# A nanobody against Pkn1, one mutant at a time

A histidine sits in a surface loop of the target, with a glutamate and a proline just after it. The target is the serine/threonine-protein kinase Pkn1 from the Terrabacteria group, possibly just one domain of it, and the binder is a nanobody.

Target sequence: MQTIEFESPTINEKGEIVSQTRYKAEQLTEDLGNGVHLDMIVIPSGIFQMGSLPHHGSQEEHPRHLVAVKSFMLGRSPVTQEQWKAIVGKLPPCRFKGDRLPIERVSWEQASRFCQQLAKKSGRNYRLPSESEWEYACRAASQMPFSFGPTLTTEVANYVGEHRYREESRGVYSHTTNESGKFPPNAFGLYDMHGNLWEWCADTWLDDYSSAPRDGSAYVGRKVPYHVARGGSWHEPPQNCRSATRLRVLGSDAEEFIGFRVSCDVIVS

Starting nanobody: QVQLQESGGGLVQPGGSLRLSCAASGSISGIFRTGWYRQPPGKQREWVATIFRLGTTLYADSVKGRFAISRDNAKNTVYLQMNDLKPEDTAVYYCNALGPGFLSWGQGTQVTVSS

Co-folded model of the target and the binder:
Amino acid sequence: MQTIEFESPTINEKGEIVSQTRYKAEQLTEDLGNGVHLDMIVIPSGIFQMGSLPHHGSQEEHPRHLVAVKSFMLGRSPVTQEQWKAIVGKLPPCRFKGDRLPIERVSWEQASRFCQQLAKKSGRNYRLPSESEWEYACRAASQMPFSFGPTLTTEVANYVGEHRYREESRGVYSHTTNESGKFPPNAFGLYDMHGNLWEWCADTWLDDYSSAPRDGSAYVGRKVPYHVARGGSWHEPPQNCRSATRLRVLGSDAEEFIGFRVSCDVIVS
Amino acid sequence: QVQLQESGGGLVQPGGSLRLSCAASGSISGIFRTGWYRQPPGKQREWVATIFRLGTTLYADSVKGRFAISRDNAKNTVYLQMNDLKPEDTAVYYCNALGPGFLSWGQGTQVTVSS
Repeated sequence: MQTIEFESPTINEKGEIVSQTRYKAEQLTEDLGNGVHLDMIVIPSGIFQMGSLPHHGSQEEHPRHLVAVKSFMLGRSPVTQEQWKAIVGKLPPCRFKGDRLPIERVSWEQASRFCQQLAKKSGRNYRLPSESEWEYACRAASQMPFSFGPTLTTEVANYVGEHRYREESRGVYSHTTNESGKFPPNAFGLYDMHGNLWEWCADTWLDDYSSAPRDGSAYVGRKVPYHVARGGSWHEPPQNCRSATRLRVLGSDAEEFIGFRVSCDVIVS
Repeated sequence: QVQLQESGGGLVQPGGSLRLSCAASGSISGIFRTGWYRQPPGKQREWVATIFRLGTTLYADSVKGRFAISRDNAKNTVYLQMNDLKPEDTAVYYCNALGPGFLSWGQGTQVTVSS
């Protein structure tokens, strides 16, 4: 564990950066071998409002509800192609090639197997995050549509910037994923929680939150082939990159706009 | 969630035209994006065109100027007009739709461009 320091911006409704705030987090660096590392951020315990209020967001984001999340660790960034290679040995047929680019075109099953292999290698209980863990970490205590504020810009995230969420200026559309560090982290020190890639969560799909767990655990239904993806992607308008946005995806799908990040439990309960 | 069905594929000579249709089982006016993709023989599926909810269209460089994506919300249908077809346009063409909480794909329609 080491303490890291970083800055996270706050933006206004016009997409202007109005402040930069310094934060601290505890980081664990996992050695994957051959000079490849994976950085994990300790996420503090807390209670947060998950989902969207009535008349906001889509029906699958309702009802808004309180979730108590225990402290855990979440990947600082989406899993990269070199990290995947270090654990699994062979890349899937990624659309965007580069060692430091995020892995994509991986199914939920392949992402889960990566976590199992990483857990065996490291001796830590690596897993996909639950949907509530993901949203809690993404929000980083914000109740705004985005962790950075009421809107999103292509100064802070990778998405189809030719579309606006509110009053911000239109930005760029890169047509590709990005390496970690191109955009600023949120207040918990997590990168690319908005845009870049949809990220697999452990949960099987629930059509709404009426039966959702409230203890930070993943919902696991039997014989349900659909899983949750979160965060939007490089090929989404900003409306799809909100903290509360959910995507139902067949667990066997392997798309160029879906990847994942890992989570694990802290060693002391 | 909507279900999607492609139609309009077939055999065409080089330089010819085809219009593909992607019929949705429900309203598409609220869908964030609808796209066309194709899978050439023995290759990975590749992006062709996208139309966003607000009407903006985007095209892959290989089809720009020859293909046009459009939408008819009253008919819940997205179209791909393909002009000046070339042998390299031979593929199975798929549509998809990404909306609130869902990603749906159609089953595909074959386009073959040969003399």

All structures and outcomes here are computed, with each verdict resting on a model's score for the predicted interface rather than on an experiment. Numbering is sequential along each chain, not by an antibody scheme. Every substitution is in the binder, and each mutant is compared with the parent sequence, the best design so far.

## CDR1 at the histidine loop

Q: Binder Arg33 packs against that histidine, target His235, hydrogen-bonds to its backbone and forms a salt bridge with target Glu236. What does R33L do?

A: The mutant comes out far behind in the prediction, and the model cannot place it reliably. Leucine offers neither a charge nor a side-chain hydrogen-bond donor, which probably costs the binder an anchor.

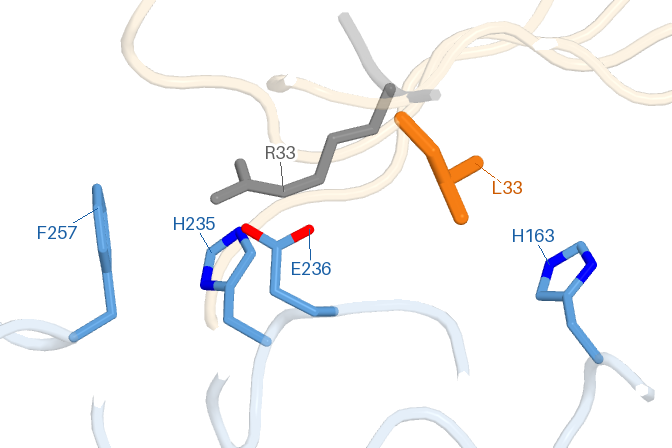
R33L near target His235 and Glu236, with the old side chain gray, the new one orange and target residues blue. In every panel, a dashed line is a polar contact in that particular model; the description keeps to bonds found in a majority of the models.

## The hydrophobic patches

Q: In CDR2, Leu58 rests on target Tyr173, while Phe102 in CDR3 only grazes target Leu247 and Arg248. How do L58Y and F102Y fare together?

A: They are far superior by the score, and both enter the parent sequence. Tyr58 spreads across target Val160, Glu162, Tyr173 and His175 and hydrogen-bonds to Glu162, whereas Tyr102 stays marginal. The contacts point to Tyr58, though this pair cannot separate the two.

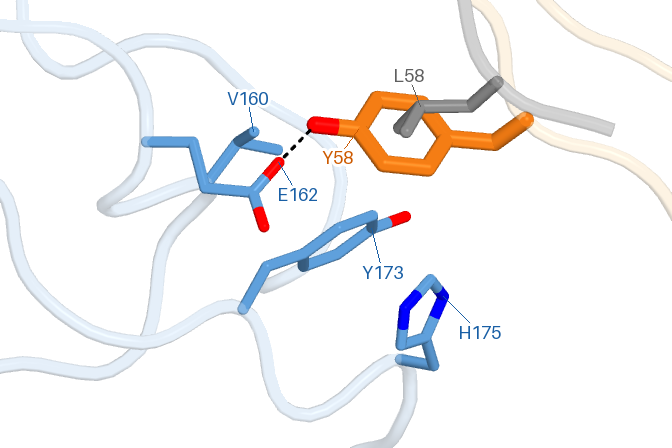
L58Y beside target Val160, Glu162, Tyr173 and His175.

Q: Leu98 in CDR3 lies against target Trp198 and Leu247. What comes of its isomer, L98I?

A: It comes out ahead in the prediction and is carried forward. Ile98 keeps only the Leu247 contact, but binder Leu103 now reaches that residue too. Branching nearer the backbone may help the loop settle, although the contacts alone leave the gain unclear.

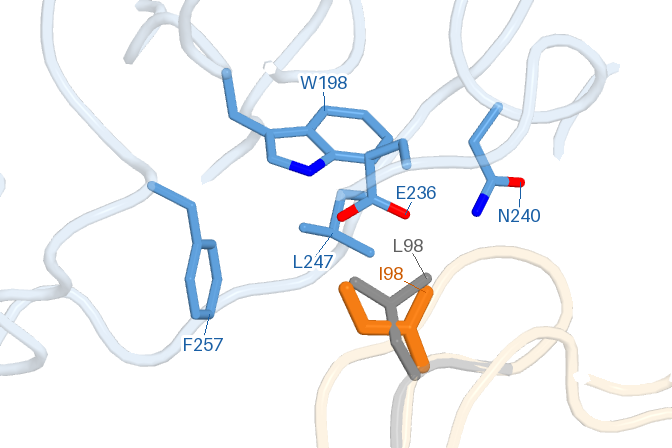
L98I near target Trp198, Leu247 and Phe257.

Q: Binder Tyr58 covers the patch around target Tyr173 and hydrogen-bonds to Glu162. What about Y58T, which also carries a hydroxyl?

A: By the score, it is inferior. Thr58 touches only target Tyr173, and binder Leu103 loses its contact with Leu247. Threonine seems too short to span the patch or bring its hydroxyl to the glutamate.

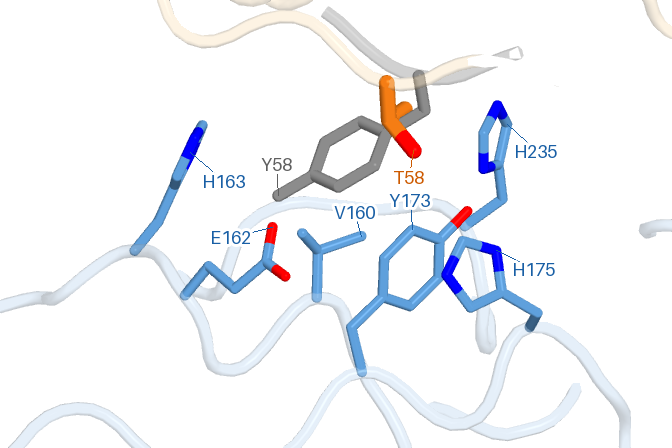
Y58T with target Val160, Glu162, Tyr173 and His175.

Q: Binder Phe32 touches target Asn240, and Phe52 sits on target Val160, His163 and Pro237. Binder Leu103 contacts target Leu247 and Phe257 and pairs its backbone with Arg248. What follows from F32I, F52L and L103E?

A: The trio falls far behind in the prediction, with no dependable complex. Putting a carboxylate against hydrophobic residues is a plausible cause, as is losing the ring at 52, but neither is isolated.

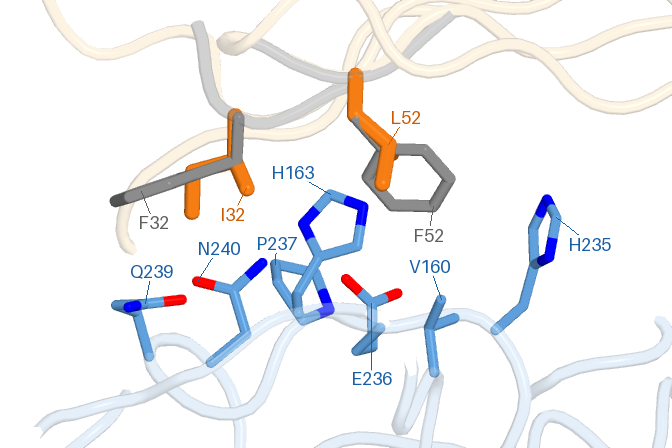
F52L and F32I, laid onto the parent's pose, near target Val160, His163, Pro237 and Asn240.

## The CDR3 turn and the CDR2 face

Q: Gly101 in CDR3 hydrogen-bonds through its backbone to target Glu60 and to the backbone of Arg248. How does G101V compare?

A: It is far inferior by the score, and its position on the target is uncertain. A branched side chain may crowd this close approach or distort the turn that presents the backbone.

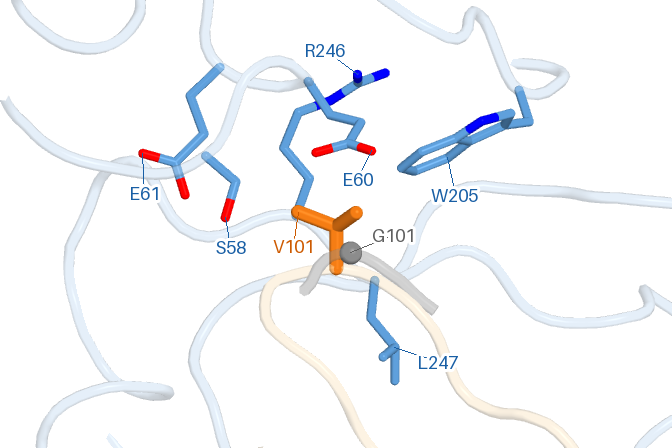
G101V near target Glu60, Trp205, Arg246 and Leu247.

Q: The same glycine, bonded to target Glu60 and Arg248, can instead take a flexible, charged side chain. What happens with G101E?

A: The prediction puts it far behind, without a trustworthy pose. Besides adding bulk, glutamate would bring negative charge near target Glu60, so repulsion may contribute.

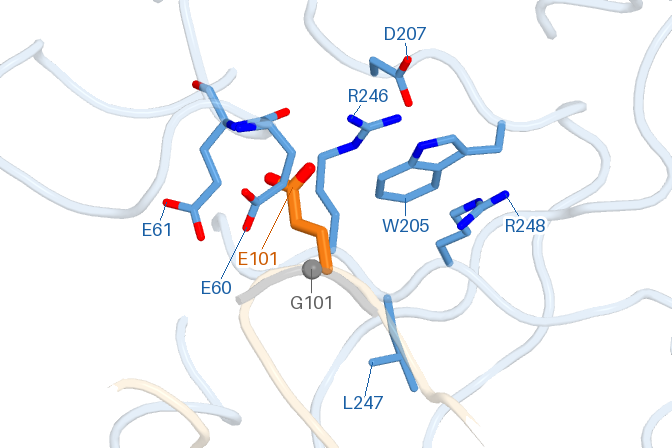
G101E, laid onto the parent's pose, near target Glu60, Glu61, Trp205 and Arg248.

Q: Binder Tyr58 hydrogen-bonds to the acidic Glu162 while covering target Val160, Tyr173 and His175. How does a positive charge, Y58K, perform?

A: This mutant is far inferior by the score. Lys58 does form a salt bridge with target Glu162 and touches Tyr173, but it leaves Val160 and His175, and binder Leu103 slips off Leu247. An ion pair apparently cannot replace the broad face of a ring.

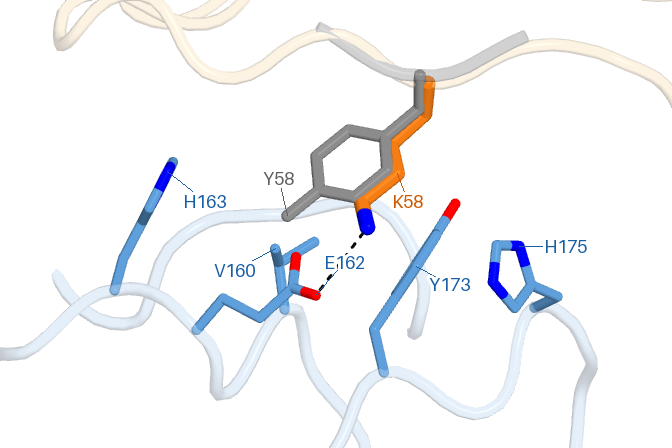
Y58K beside target Glu162, Tyr173 and His175.

Q: Binder Phe52 meets target Val160, His163 and Pro237, and Gly101 makes its backbone bonds to Glu60 and Arg248. What results from F52W with G101Q?

A: The pair lands far behind in the prediction, and no reliable arrangement emerges. Glutamine could disturb the turn as valine and glutamate seem to, but the larger ring at 52 may share responsibility.

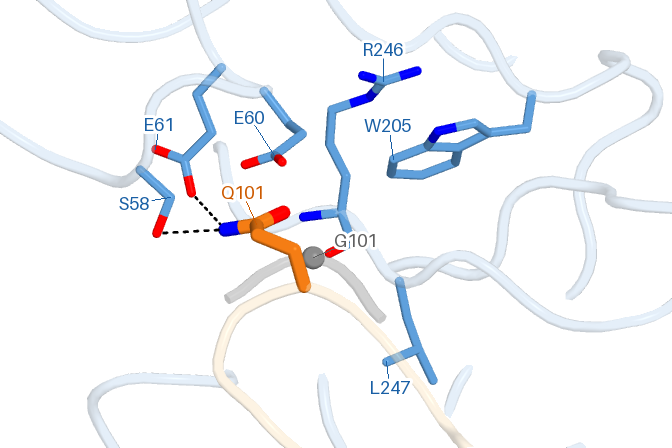
G101Q near target Glu60, Trp205 and Arg246.

Q: With binder Phe32 on target Asn240 and Gly101 bonded to Glu60 and Arg248, what do F32L and G101P bring?

A: They come out about level in the prediction, so the parent sequence stays. Leu32 contacts target Pro237 and Gln239. Pro101 keeps the backbone bond to target Arg248 and, lacking an amide hydrogen, packs against Glu60 and Trp205 in place of bonding to Glu60. Elsewhere, gains and losses are mixed. Its compact ring may suit the turn, suggesting that shape matters here as well as size, though Leu32 could be offsetting a cost.

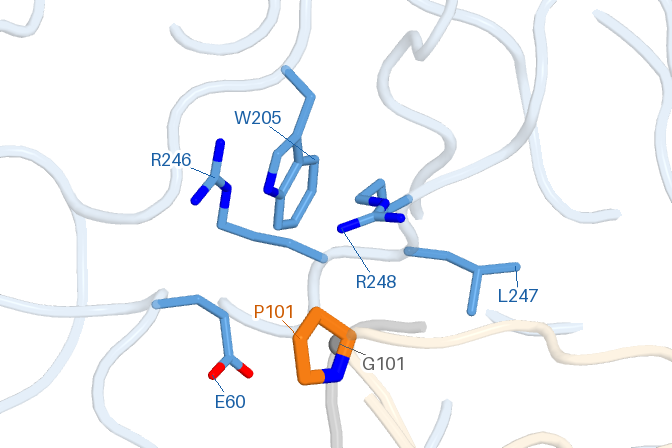
G101P with target Glu60, Trp205 and Arg248.

## Around the loops and their edges

Q: Binder Arg33 engages target His235 and Glu236. Binder Asn96 just brushes target Phe257, as Tyr102 does Leu247 and Arg248. Where do R33D, N96S and Y102L lead?

A: The score rates them far inferior, and the model finds no convincing placement. Aspartate would face the like-charged target Glu236. That fits the R33L result, although the other two substitutions may contribute.

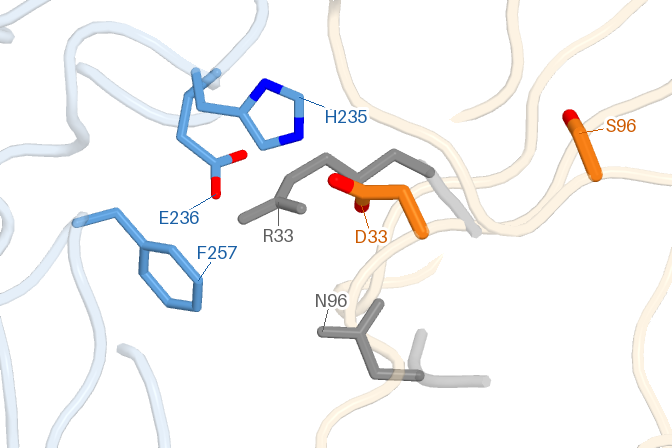
R33D and N96S near target His235, Glu236 and Phe257.

Q: Binder Phe32 leans on target Asn240, Leu54 has no consistent partner, and Pro100 skims target Ser58 and Glu60. What is the effect of F32S, L54E and P100H?

A: This mutant comes out ahead in the prediction, and all three join the parent sequence. Ser32 hydrogen-bonds to target Asn240, while Glu54 and His100 only graze target His163 and Glu60, respectively. Binder Tyr102 now packs against target Trp205 and Arg248 and hydrogen-bonds to Asp207. A polar partner for the asparagine and a repositioned CDR3 could both help, but no single substitution can be credited.

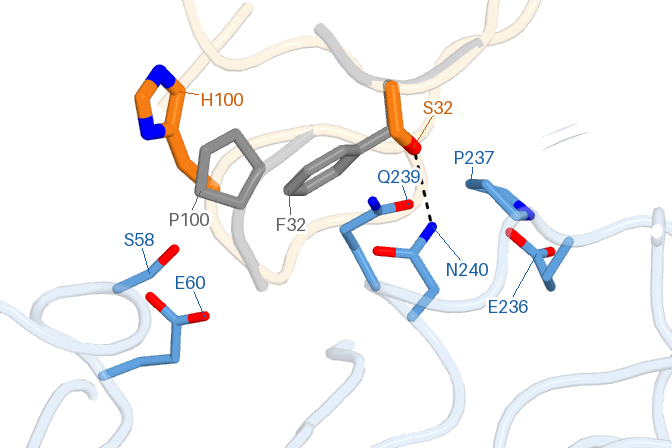
F32S and P100H near target Asn240, Ser58 and Glu60.

Q: Binder Phe52 now contacts target Val160, His163, His235 and Pro237. Tyr58 still covers its patch, and Gly101 retains both backbone bonds. How do F52W, Y58L and G101S turn out?

A: They are far inferior by the score. Trp52 trades target Pro237 for Tyr173, and Leu58 gives up Val160 and Glu162. Ser101 adds hydrogen bonds to target Ser58 and the Arg246 backbone, but binder Arg33 loses its bond to the His235 backbone. Losing Tyr58 is a likely part of the cost, and the new bonds do not rescue the combination.

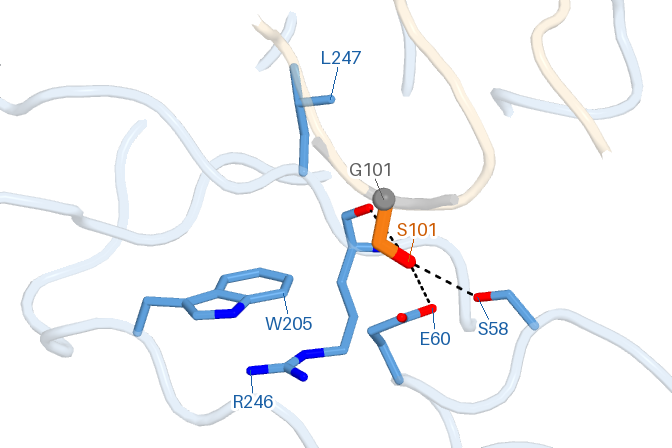
G101S beside target Ser58, Glu60, Trp205 and Arg246.

Q: Glu54 in CDR2 makes only a glancing contact with target His163. What does E54S do?

A: It comes out far behind in the prediction, and the nanobody docks differently. Ser54 now lies against target Tyr226 and Arg248, hydrogen-bonding to the latter's backbone. Glutamate might discourage this alternative pose, but earlier designs managed with leucine, so the contacts do not explain the size of the drop.

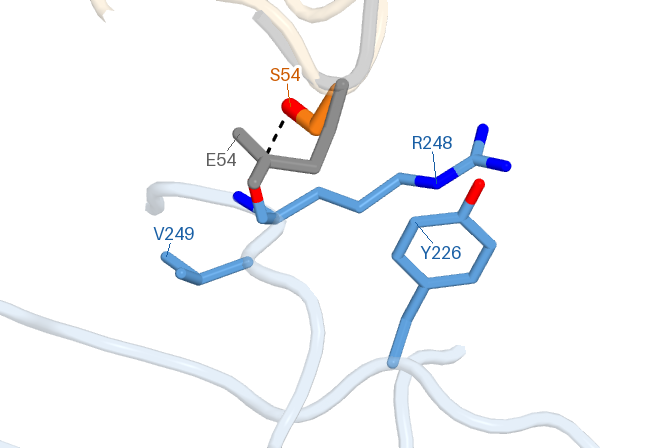
E54S, with the old binder laid onto the new pose, near target Tyr226, Arg248 and Val249.

## What the target wants

The best design carries F32S, L54E, L58Y, L98I, P100H and F102Y. It is far superior to the start by the score, and its interface is predicted with confidence.

Final nanobody: QVQLQESGGGLVQPGGSLRLSCAASGSISGISRTGWYRQPPGKQREWVATIFREGTTYYADSVKGRFAISRDNAKNTVYLQMNDLKPEDTAVYYCNAIGHGYLSWGQGTQVTVSS

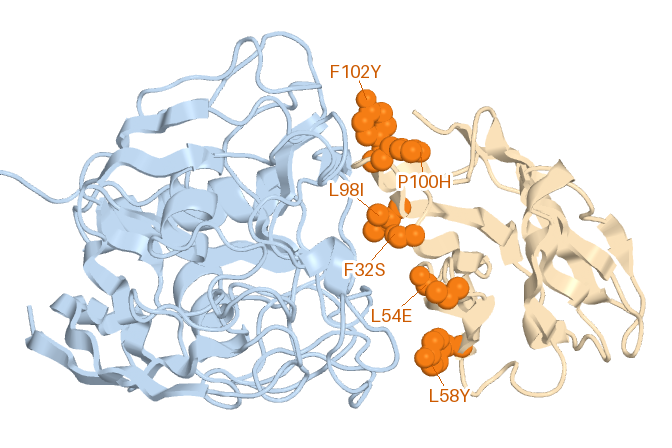
The final complex, with the target pale blue, the binder pale orange and side chains that differ from the start as orange spheres.

At the target's His235 loop, the predictions favor a long, positive Arg33 that reaches both the histidine's backbone and Glu236. Binder Trp47, Thr50 and Phe52 surround the histidine, though none was changed on its own. Nearby, the patch around target Tyr173 prefers the broad ring and hydroxyl of Tyr58.

Along the target's Leu247–Val249 strand, they favor hydrophobic Ile98 and Leu103, with backbone bonds to Arg248 from Gly101 and Leu103. Binder Tyr102 can reach target Trp205 and Asp207, and Ser32 suits target Asn240, though both arrived alongside other substitutions.

The predictions argue against leucine at binder position 33, threonine or lysine at 58, serine at 54, and valine or glutamate at 101, where proline was the only replacement seen in a mutant that kept pace. Acidic residues at 33 or 103 and tryptophan at 52 are also suspect, on evidence from combined substitutions only.